# Fitting a minibinder to a glutamate-rich face of a MarR regulator

The chemical problem at this site is that its nonpolar surface, made of prolines, valines, leucines and an alanine, is interspersed with four glutamates and two arginines. A binder has to cover the greasy parts while accommodating charges that are costly to take out of water. The target is a DNA-binding MarR family transcriptional regulator from Streptomycetaceae, and the binder is a 79-residue miniprotein that meets it with strands and loops.

Target sequence: MNETARQGSSAVGRDDEGRGGVGQGDAGESGLDPAEVARLRLVIARLNRHLMQASDRQEFTFAQQSALARIEEHGPVRLGELAAMERVAAPSLTRTVASLVEARLVNRVPDPSDGRSALVELAPEGVELLAHIRRRRSELLARRTAALTEPERRTLMAALPVLERLVSFDL

Starting binder: MIKRTENSLKVEGVRLYYTKDKDYPEKGEYLVAKFGDTVYVVNKDNKEEFLEEVLEYAKDLPEEDRKIVEDFVKEKLGL

This is the structural model for those sequences.
């Protein structure tokens, strides 16, 4: 149990919300308590599920859609380099990319600087599909945020830099 | 920063993808261009107008990068 200053731990009595306590606490009181962590995880997961469903292209898995985005960002690129950049030890990445090649959404092409090597890059159809998916997700978010009050939208926008820091940490 | 394959070019802010064998909307030859969030699909019927648009989107790139983009488009579209 981490022995840090408390910020008030007596808010809610729900069993599944846990306590960030110092009862036998050690080092860990500087962050969110367990109930807050659980809530954050669930909200993020639910938002992600809604975004995935917004495209109406649910025949493509999350892994396939994610790989398309990664290949758009980093391609043309060797598959091994992509896996290393994304820190995935990925027989599953290799298999996902193979499925995208089969679907004609990704191409394997010769490396112009080394004709014995192959790169992966988006096919034109993959570019169009990813653009469609992103447009549908943006439409969902635009509708959902329009239903918020103006103060709620301001609060949401103020939180974005914090969320960006969360995804940038190399822990 | 600049990456090129036989049929694709990636330069800051500009992504170009060429194919001779795309099945839709109609089977044929296409260049697909992405500028930021905007995607254009170009076929053989408007090549010169497309080149003008590409160069306008690329106007803020260094001259050498604009030349690379221009040459790629001209090569693939037969201009």
């Amino acid at each position: 149990m981490n022995e840090t200053a408390r910020q008030g731990s007596s808010a809610v009595g729900r069993d599944d919300e846990g306590r960030g306590g110092v009862g036998q606490g050690d080092a860990g009181e500087s962050g969110l308590d367990p109930a807050e962590v659980a809530r954050l995880r669930l909200v993020i997961a639910r938002l992600n599920r809604h975004l995935m469903q917004a495209s109406d292209r649910q025949e493509f898995t999350f892994a396939q859609q994610s790989a398309l985005a990664r290949i758009e960002e980093h391609g043309p690129v060797r598959l091994g380099e992509l896996a290393a950049m994304e820190r995935v030890a990925a027989p599953s990445l290799t298999r996902t990319v193979a499925s995208l090649v089969e679907a004609r959404l990704v191409n394997r092409v010769p490396d112009p600087s080394d004709g014995r090597s192959a790169l992966v890059e988006l096919a034109p159809e993959g570019v169009e599909l990813l653009a469609h998916i992103r447009r549908r997700r943006s439409e969902l978010l635009a509708r959902r945020t329009a239903a918020l009050t103006e103060p709620e939208r301001r609060t949401l926008m103020a939180a974005l830099p914090v969320l960006e820091r969360l995804v940038s940490f190399d822990l | 920063m600049i990456k090129r394959t036989e049929n694709s070019l990636k330069v800051e802010g500009v992504r170009l993808y060429y194919t001779k064998d795309k099945d839709y909307p109609e089977k044929g030859e296409y260049l697909v261009a992405k500028f930021g969030d905007t995607v254009y699909v170009v076929n053989k019927d408007n090549k010169e107008e497309f080149l003008e648009e590409v160069l306008e989107y690329a106007k803020d790139l260094p001259e050498e990068d604009r030349k690379i983009v221009e040459d790629f488009v001209k090569e693939k579209l037969g201009l």

All structures and outcomes here are computed rather than measured, with each change in binding reflecting how a prediction model scores the interface. Substitutions are always in the binder, and each mutant is built from and compared with the reference, the best design so far.

At the start, binder Y17, T19, V32 and V39 cover the patch formed by target L122, P124, V127 and A131. Binder K3 and T5 rest on target P76, while binder T5 and S8 hydrogen-bond to target E121.

## The sheet and loop around target E128 and R104

The first mutant combines R to N at position 4, D to L at position 23 and K to H at position 34, and it is inferior by the score. In the reference, R4 only grazes target P112, but D23 forms a salt bridge with target R104 and K34 forms one with target E72. Giving up those pairs is a plausible cost, though the mutant cannot be placed reliably and no single substitution can be blamed.

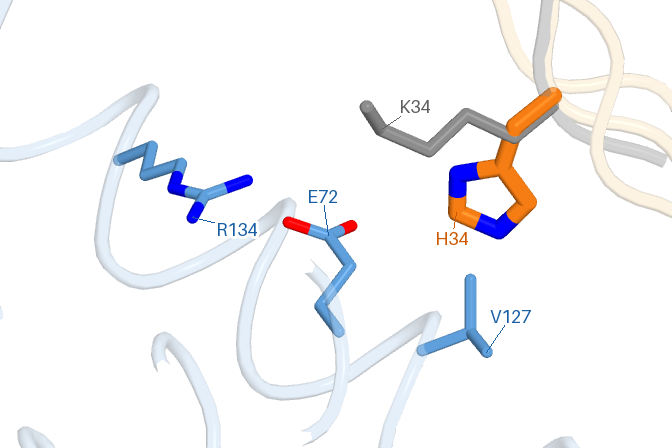
K to H at position 34, overlaid on the reference pose near target E72, V127 and R134, with the old side chain gray, the new one orange and target residues blue. Each close-up shows one of several predicted models, with close polar atoms joined by dashes; a bond that most other predictions lack is treated as absent in the text.

Changing Y to V at position 24 is expected to hurt. This loop tyrosine only brushes target E128, and the valine mutant has no dependable pose, so the contacts do not explain the loss.

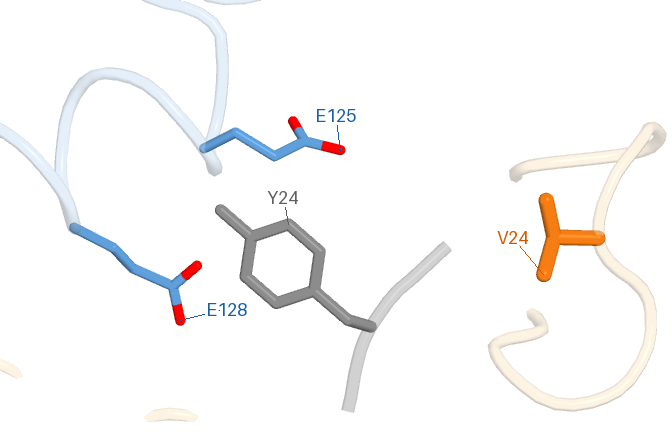
Y to V at position 24, overlaid on the reference pose beside target E125 and E128.

With V to K at position 41, the design is superior by the score and becomes the reference. Both side chains lie against target E128 from strand 5, but lysine brings a positive charge, which probably suits that glutamate better. Nearby contacts shift too: binder Y17 reaches target P124 and binder D21 pairs with target R104, while binder K22 loses its salt bridge to target E128.

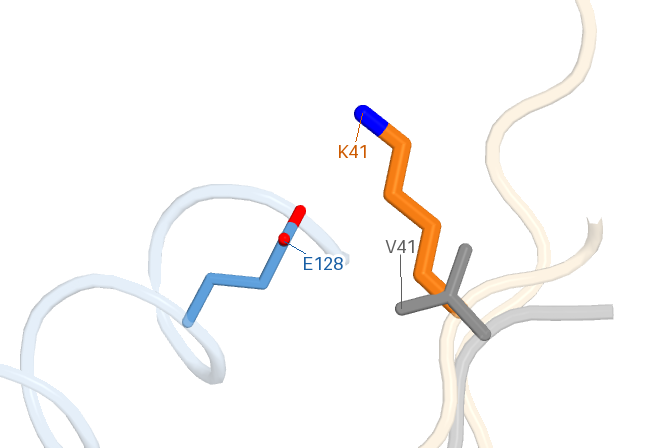
V to K at position 41, with target E128.

Combining T to W at position 19, D to L at position 21 and D to F at position 23 is expected to hurt badly. T19 sits on target P124, and both loop aspartates form salt bridges with target R104. No trustworthy pose emerges for the mutant. Tryptophan may crowd the proline, or the arginine may miss its acidic partners, and the two effects cannot be separated.

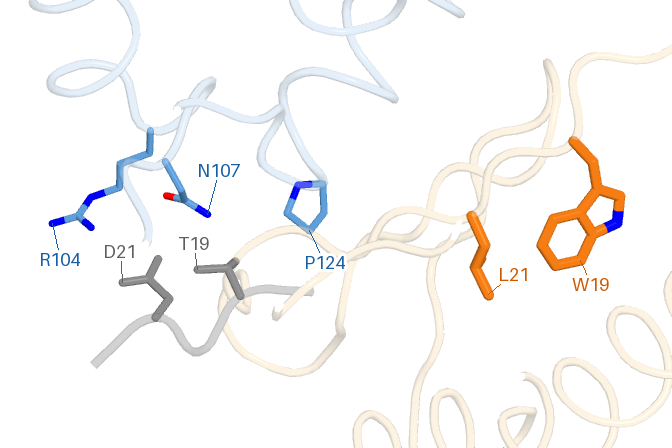
T to W at position 19 and D to L at position 21, overlaid on the reference pose near target R104, N107 and P124.

## Strand contacts with target E121 and E128

Substituting S to T at position 8 is expected to help, and it is carried forward. The strand 2 serine hydrogen-bonds to target E121. Threonine keeps that bond and also packs against target P76, so its extra methyl group seems to add nonpolar contact at no polar cost. Binder K3 regains a hydrogen bond to the backbone of target H74, and binder Y30 gains one to target E128.

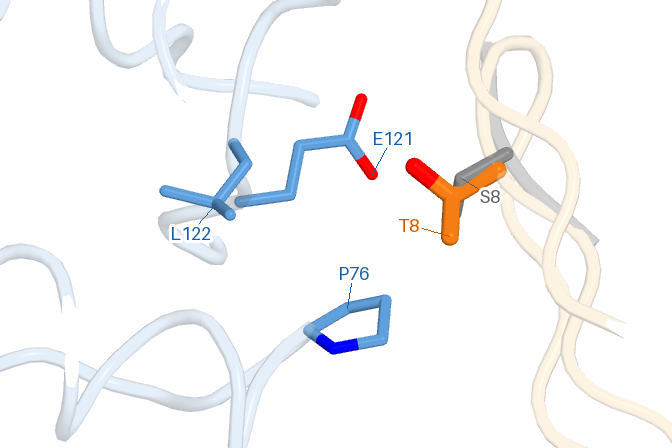
S to T at position 8, with target P76, E121 and L122.

The mutant with K to M at position 41 is inferior by the score. In the current reference, K41 forms a salt bridge with target E128, whereas methionine hardly reaches it. Binder Y30 also loses its contacts with target P124 and E128. Since lysine beats both valine and the similarly long methionine, charge is the likely advantage here.

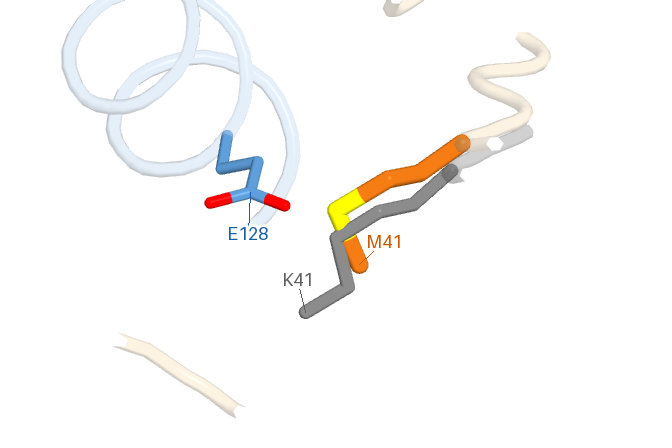
K to M at position 41, with target E128.

## The loop facing target R104 and E125

Making D to N at position 21 leaves the score about level, so the reference stays. The aspartate's salt bridge to target R104 disappears, and asparagine finds no lasting contact. That bridge may be dispensable because binder D23 also pairs with the arginine in the reference.

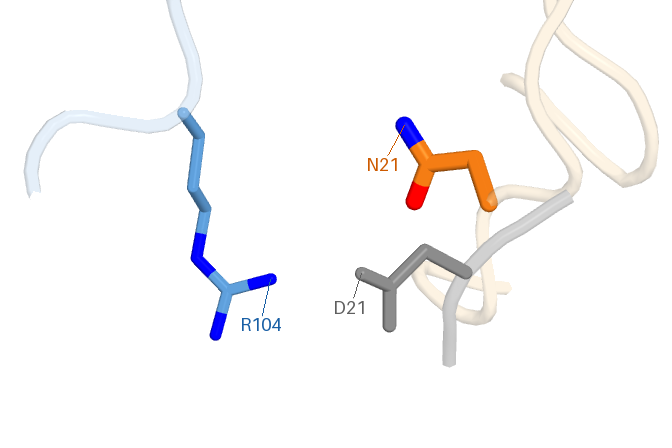
D to N at position 21, with target R104.

Y to E at position 24 gives a mutant that is far inferior by the score. In this reference the tyrosine packs against target E125 and hydrogen-bonds to it. Glutamate would remove the ring and set one acid beside another, but repulsion remains an inference because the mutant's placement is uncertain.

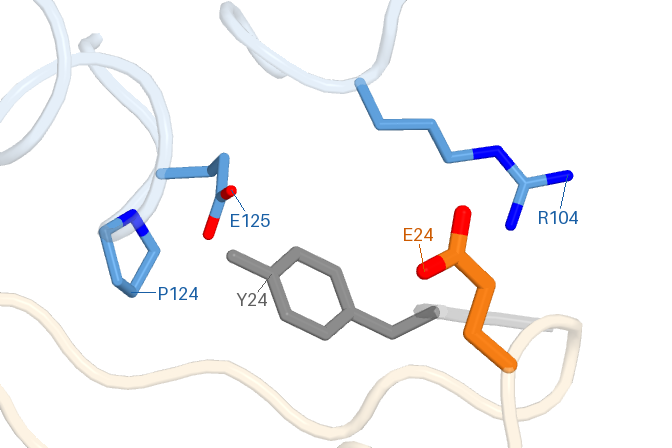
Y to E at position 24, overlaid on the reference pose near target R104, P124 and E125.

The substitution K to N at position 27 is expected neither to help nor to hurt, and it is not kept. Lysine forms a salt bridge with target E125, while asparagine makes no consistent contact. Ion pairs on loops often gain little over hydration, which may be the case here.

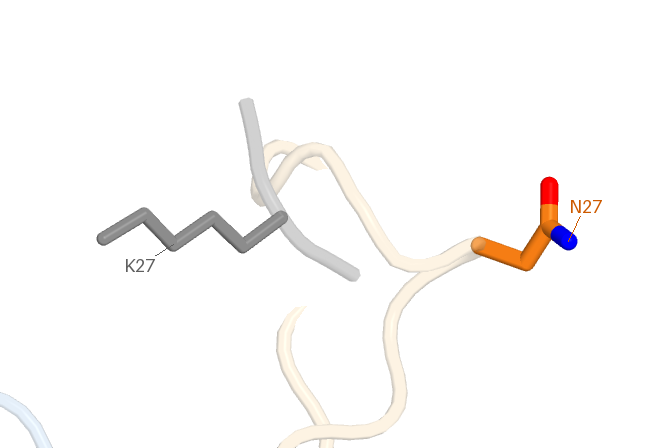
K to N at position 27, with the old binder laid onto the new pose and no target residue near enough to draw.

## The strands near target E72 and P76

Together, K to W at position 3, T to K at position 8 and Y to W at position 30 are expected to hurt greatly. In the reference, K3 and T8 pack against target P76 and hydrogen-bond to the target's H74 backbone and E121, respectively. Binder Y30 touches target P124 and bonds to target E128. Larger side chains may spoil these fits, though there is no reliable pose to check.

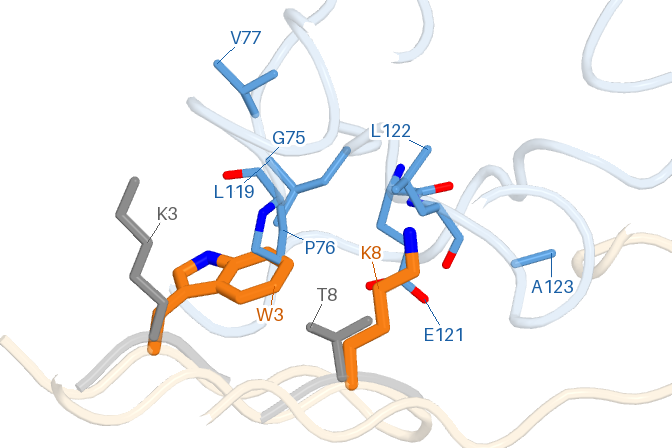
T to K at position 8 and K to W at position 3, overlaid on the reference pose near target G75, P76, E121 and L122.

A mutant carrying K to I at position 10, D to N at position 21 and E to K at position 53 is superior by the score, and all three pass into the reference. K10 hydrogen-bonds to the backbone of target E72 and G75. Isoleucine merely skims target G75 and P76, and binder R15 takes over the bond to E72. N21 gives up the bridge to target R104, a neutral change on its own, and helix position 53 has no stable target contact either way. The handover to R15 or a more positive net charge could contribute, but neither is isolated.

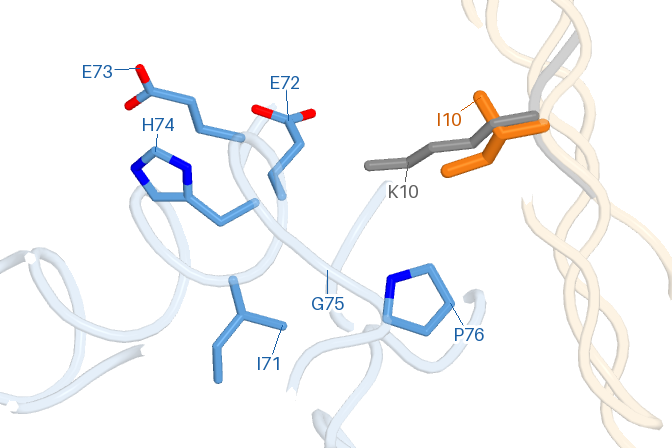
K to I at position 10, with the target stretch from I71 to P76.

Introducing F to K at position 35 makes the design far inferior by the score. Neither residue holds a contact with the target, yet binder K34 stops packing against target E72 and binder V39 leaves target V127. The phenylalanine, on strand 4, probably supports the fold that positions those side chains.

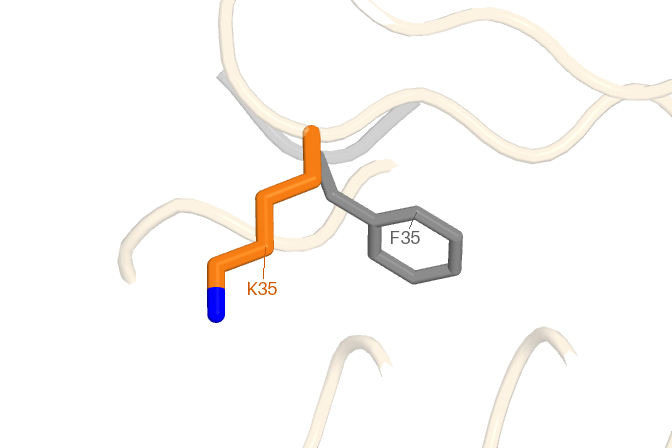
F to K at position 35, with no target residue near enough to draw.

## Along the target helix from P124 to R134

Y to Q at position 30 makes little difference to the score, and the reference keeps its tyrosine. Glutamine still lies against target P124 but lacks the hydrogen bond to target E128, suggesting that neither the ring nor that bond is essential.

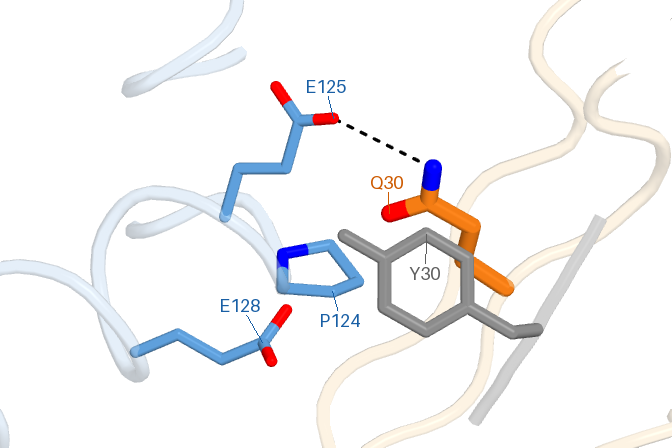
Y to Q at position 30, with target P124, E125 and E128.

The combination of Y to V at position 24, Y to Q at position 30 and K to A at position 34 is expected to help, and it becomes the reference. Y24 now leans on target R104, as does its replacement valine. Q30 stays on target P124 and hydrogen-bonds to target E125. K34 has a salt bridge with target E72 but lies close to the positive target R134, whereas alanine only grazes target V127. In the mutant, binder R15 forms a salt bridge with target E72 and binder D37 forms one with target R134.

Removing the lysine may allow better charge pairing, although like charges remain close elsewhere and no substitution can take sole credit. Valine at position 24 is unfavorable alone in the starting design, so either its surroundings matter or the other changes outweigh its cost.

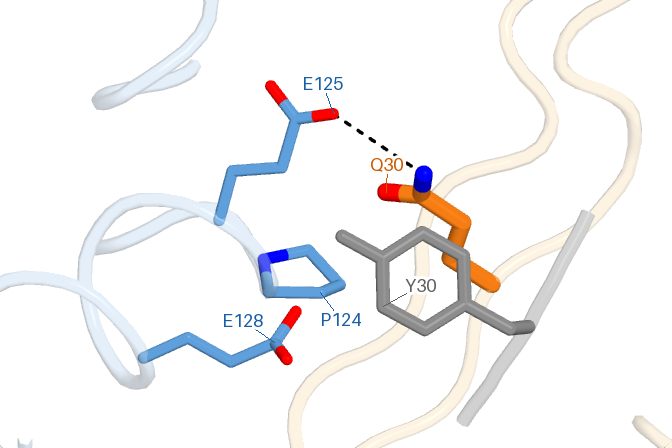
Y to Q at position 30 in the triple mutant, with target P124, E125 and E128.

With Y to R at position 18, the mutant is inferior by the score. Both strand 3 residues make only glancing contact with target N107 and P124. The effect looks indirect, since binder Y17 loses its packing on target P124 and binder V32 loses its packing on target E128.

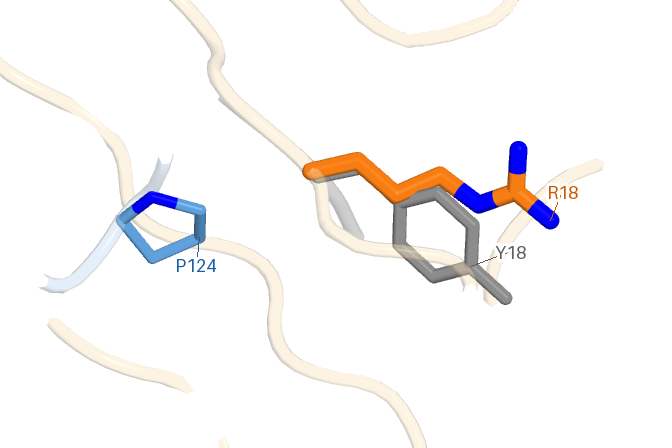
Y to R at position 18, with target P124.

## The interface as a whole

The best design carries T8, I10, N21, V24, Q30, A34, K41 and K53 in place of the original residues. It is far superior to the start by the score, and its interface is predicted with confidence.

Final binder: MIKRTENTLIVEGVRLYYTKNKDVPEKGEQLVAAFGDTVYKVNKDNKEEFLEKVLEYAKDLPEEDRKIVEDFVKEKLGL

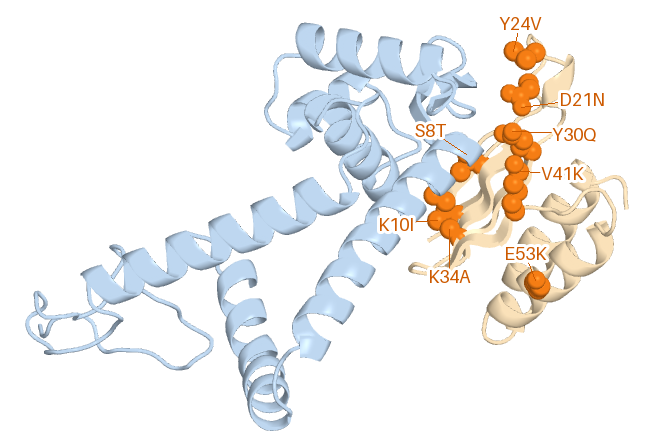
The final complex, with the target pale blue, the binder pale orange and side chains that differ from the start as orange spheres.

The predictions favor a sheet that covers target L122, P124, V127 and A131 with binder Y17, T19, V32 and V39, although none of these four is varied alone. Beside that patch, binder K3, T5 and T8 each combine packing on target P76 with a hydrogen bond. The clearest preferences are for threonine at position 8, whose hydroxyl meets target E121, and for a positive side chain at position 41, opposite target E128. Around the rim, the favored design pairs binder R15 with target E72, and binder D23 and D37 with target R104 and R134, while keeping position 34 small.

The salt bridges from binder positions 21 and 27 each appear optional, and position 30 accepts tyrosine or glutamine. The predictions argue against an acid at position 24, against trading several polar contacts for bulkier side chains at once, and against replacing binder Y18 or F35 with a positive residue, even though those aromatics make little or no contact with the target.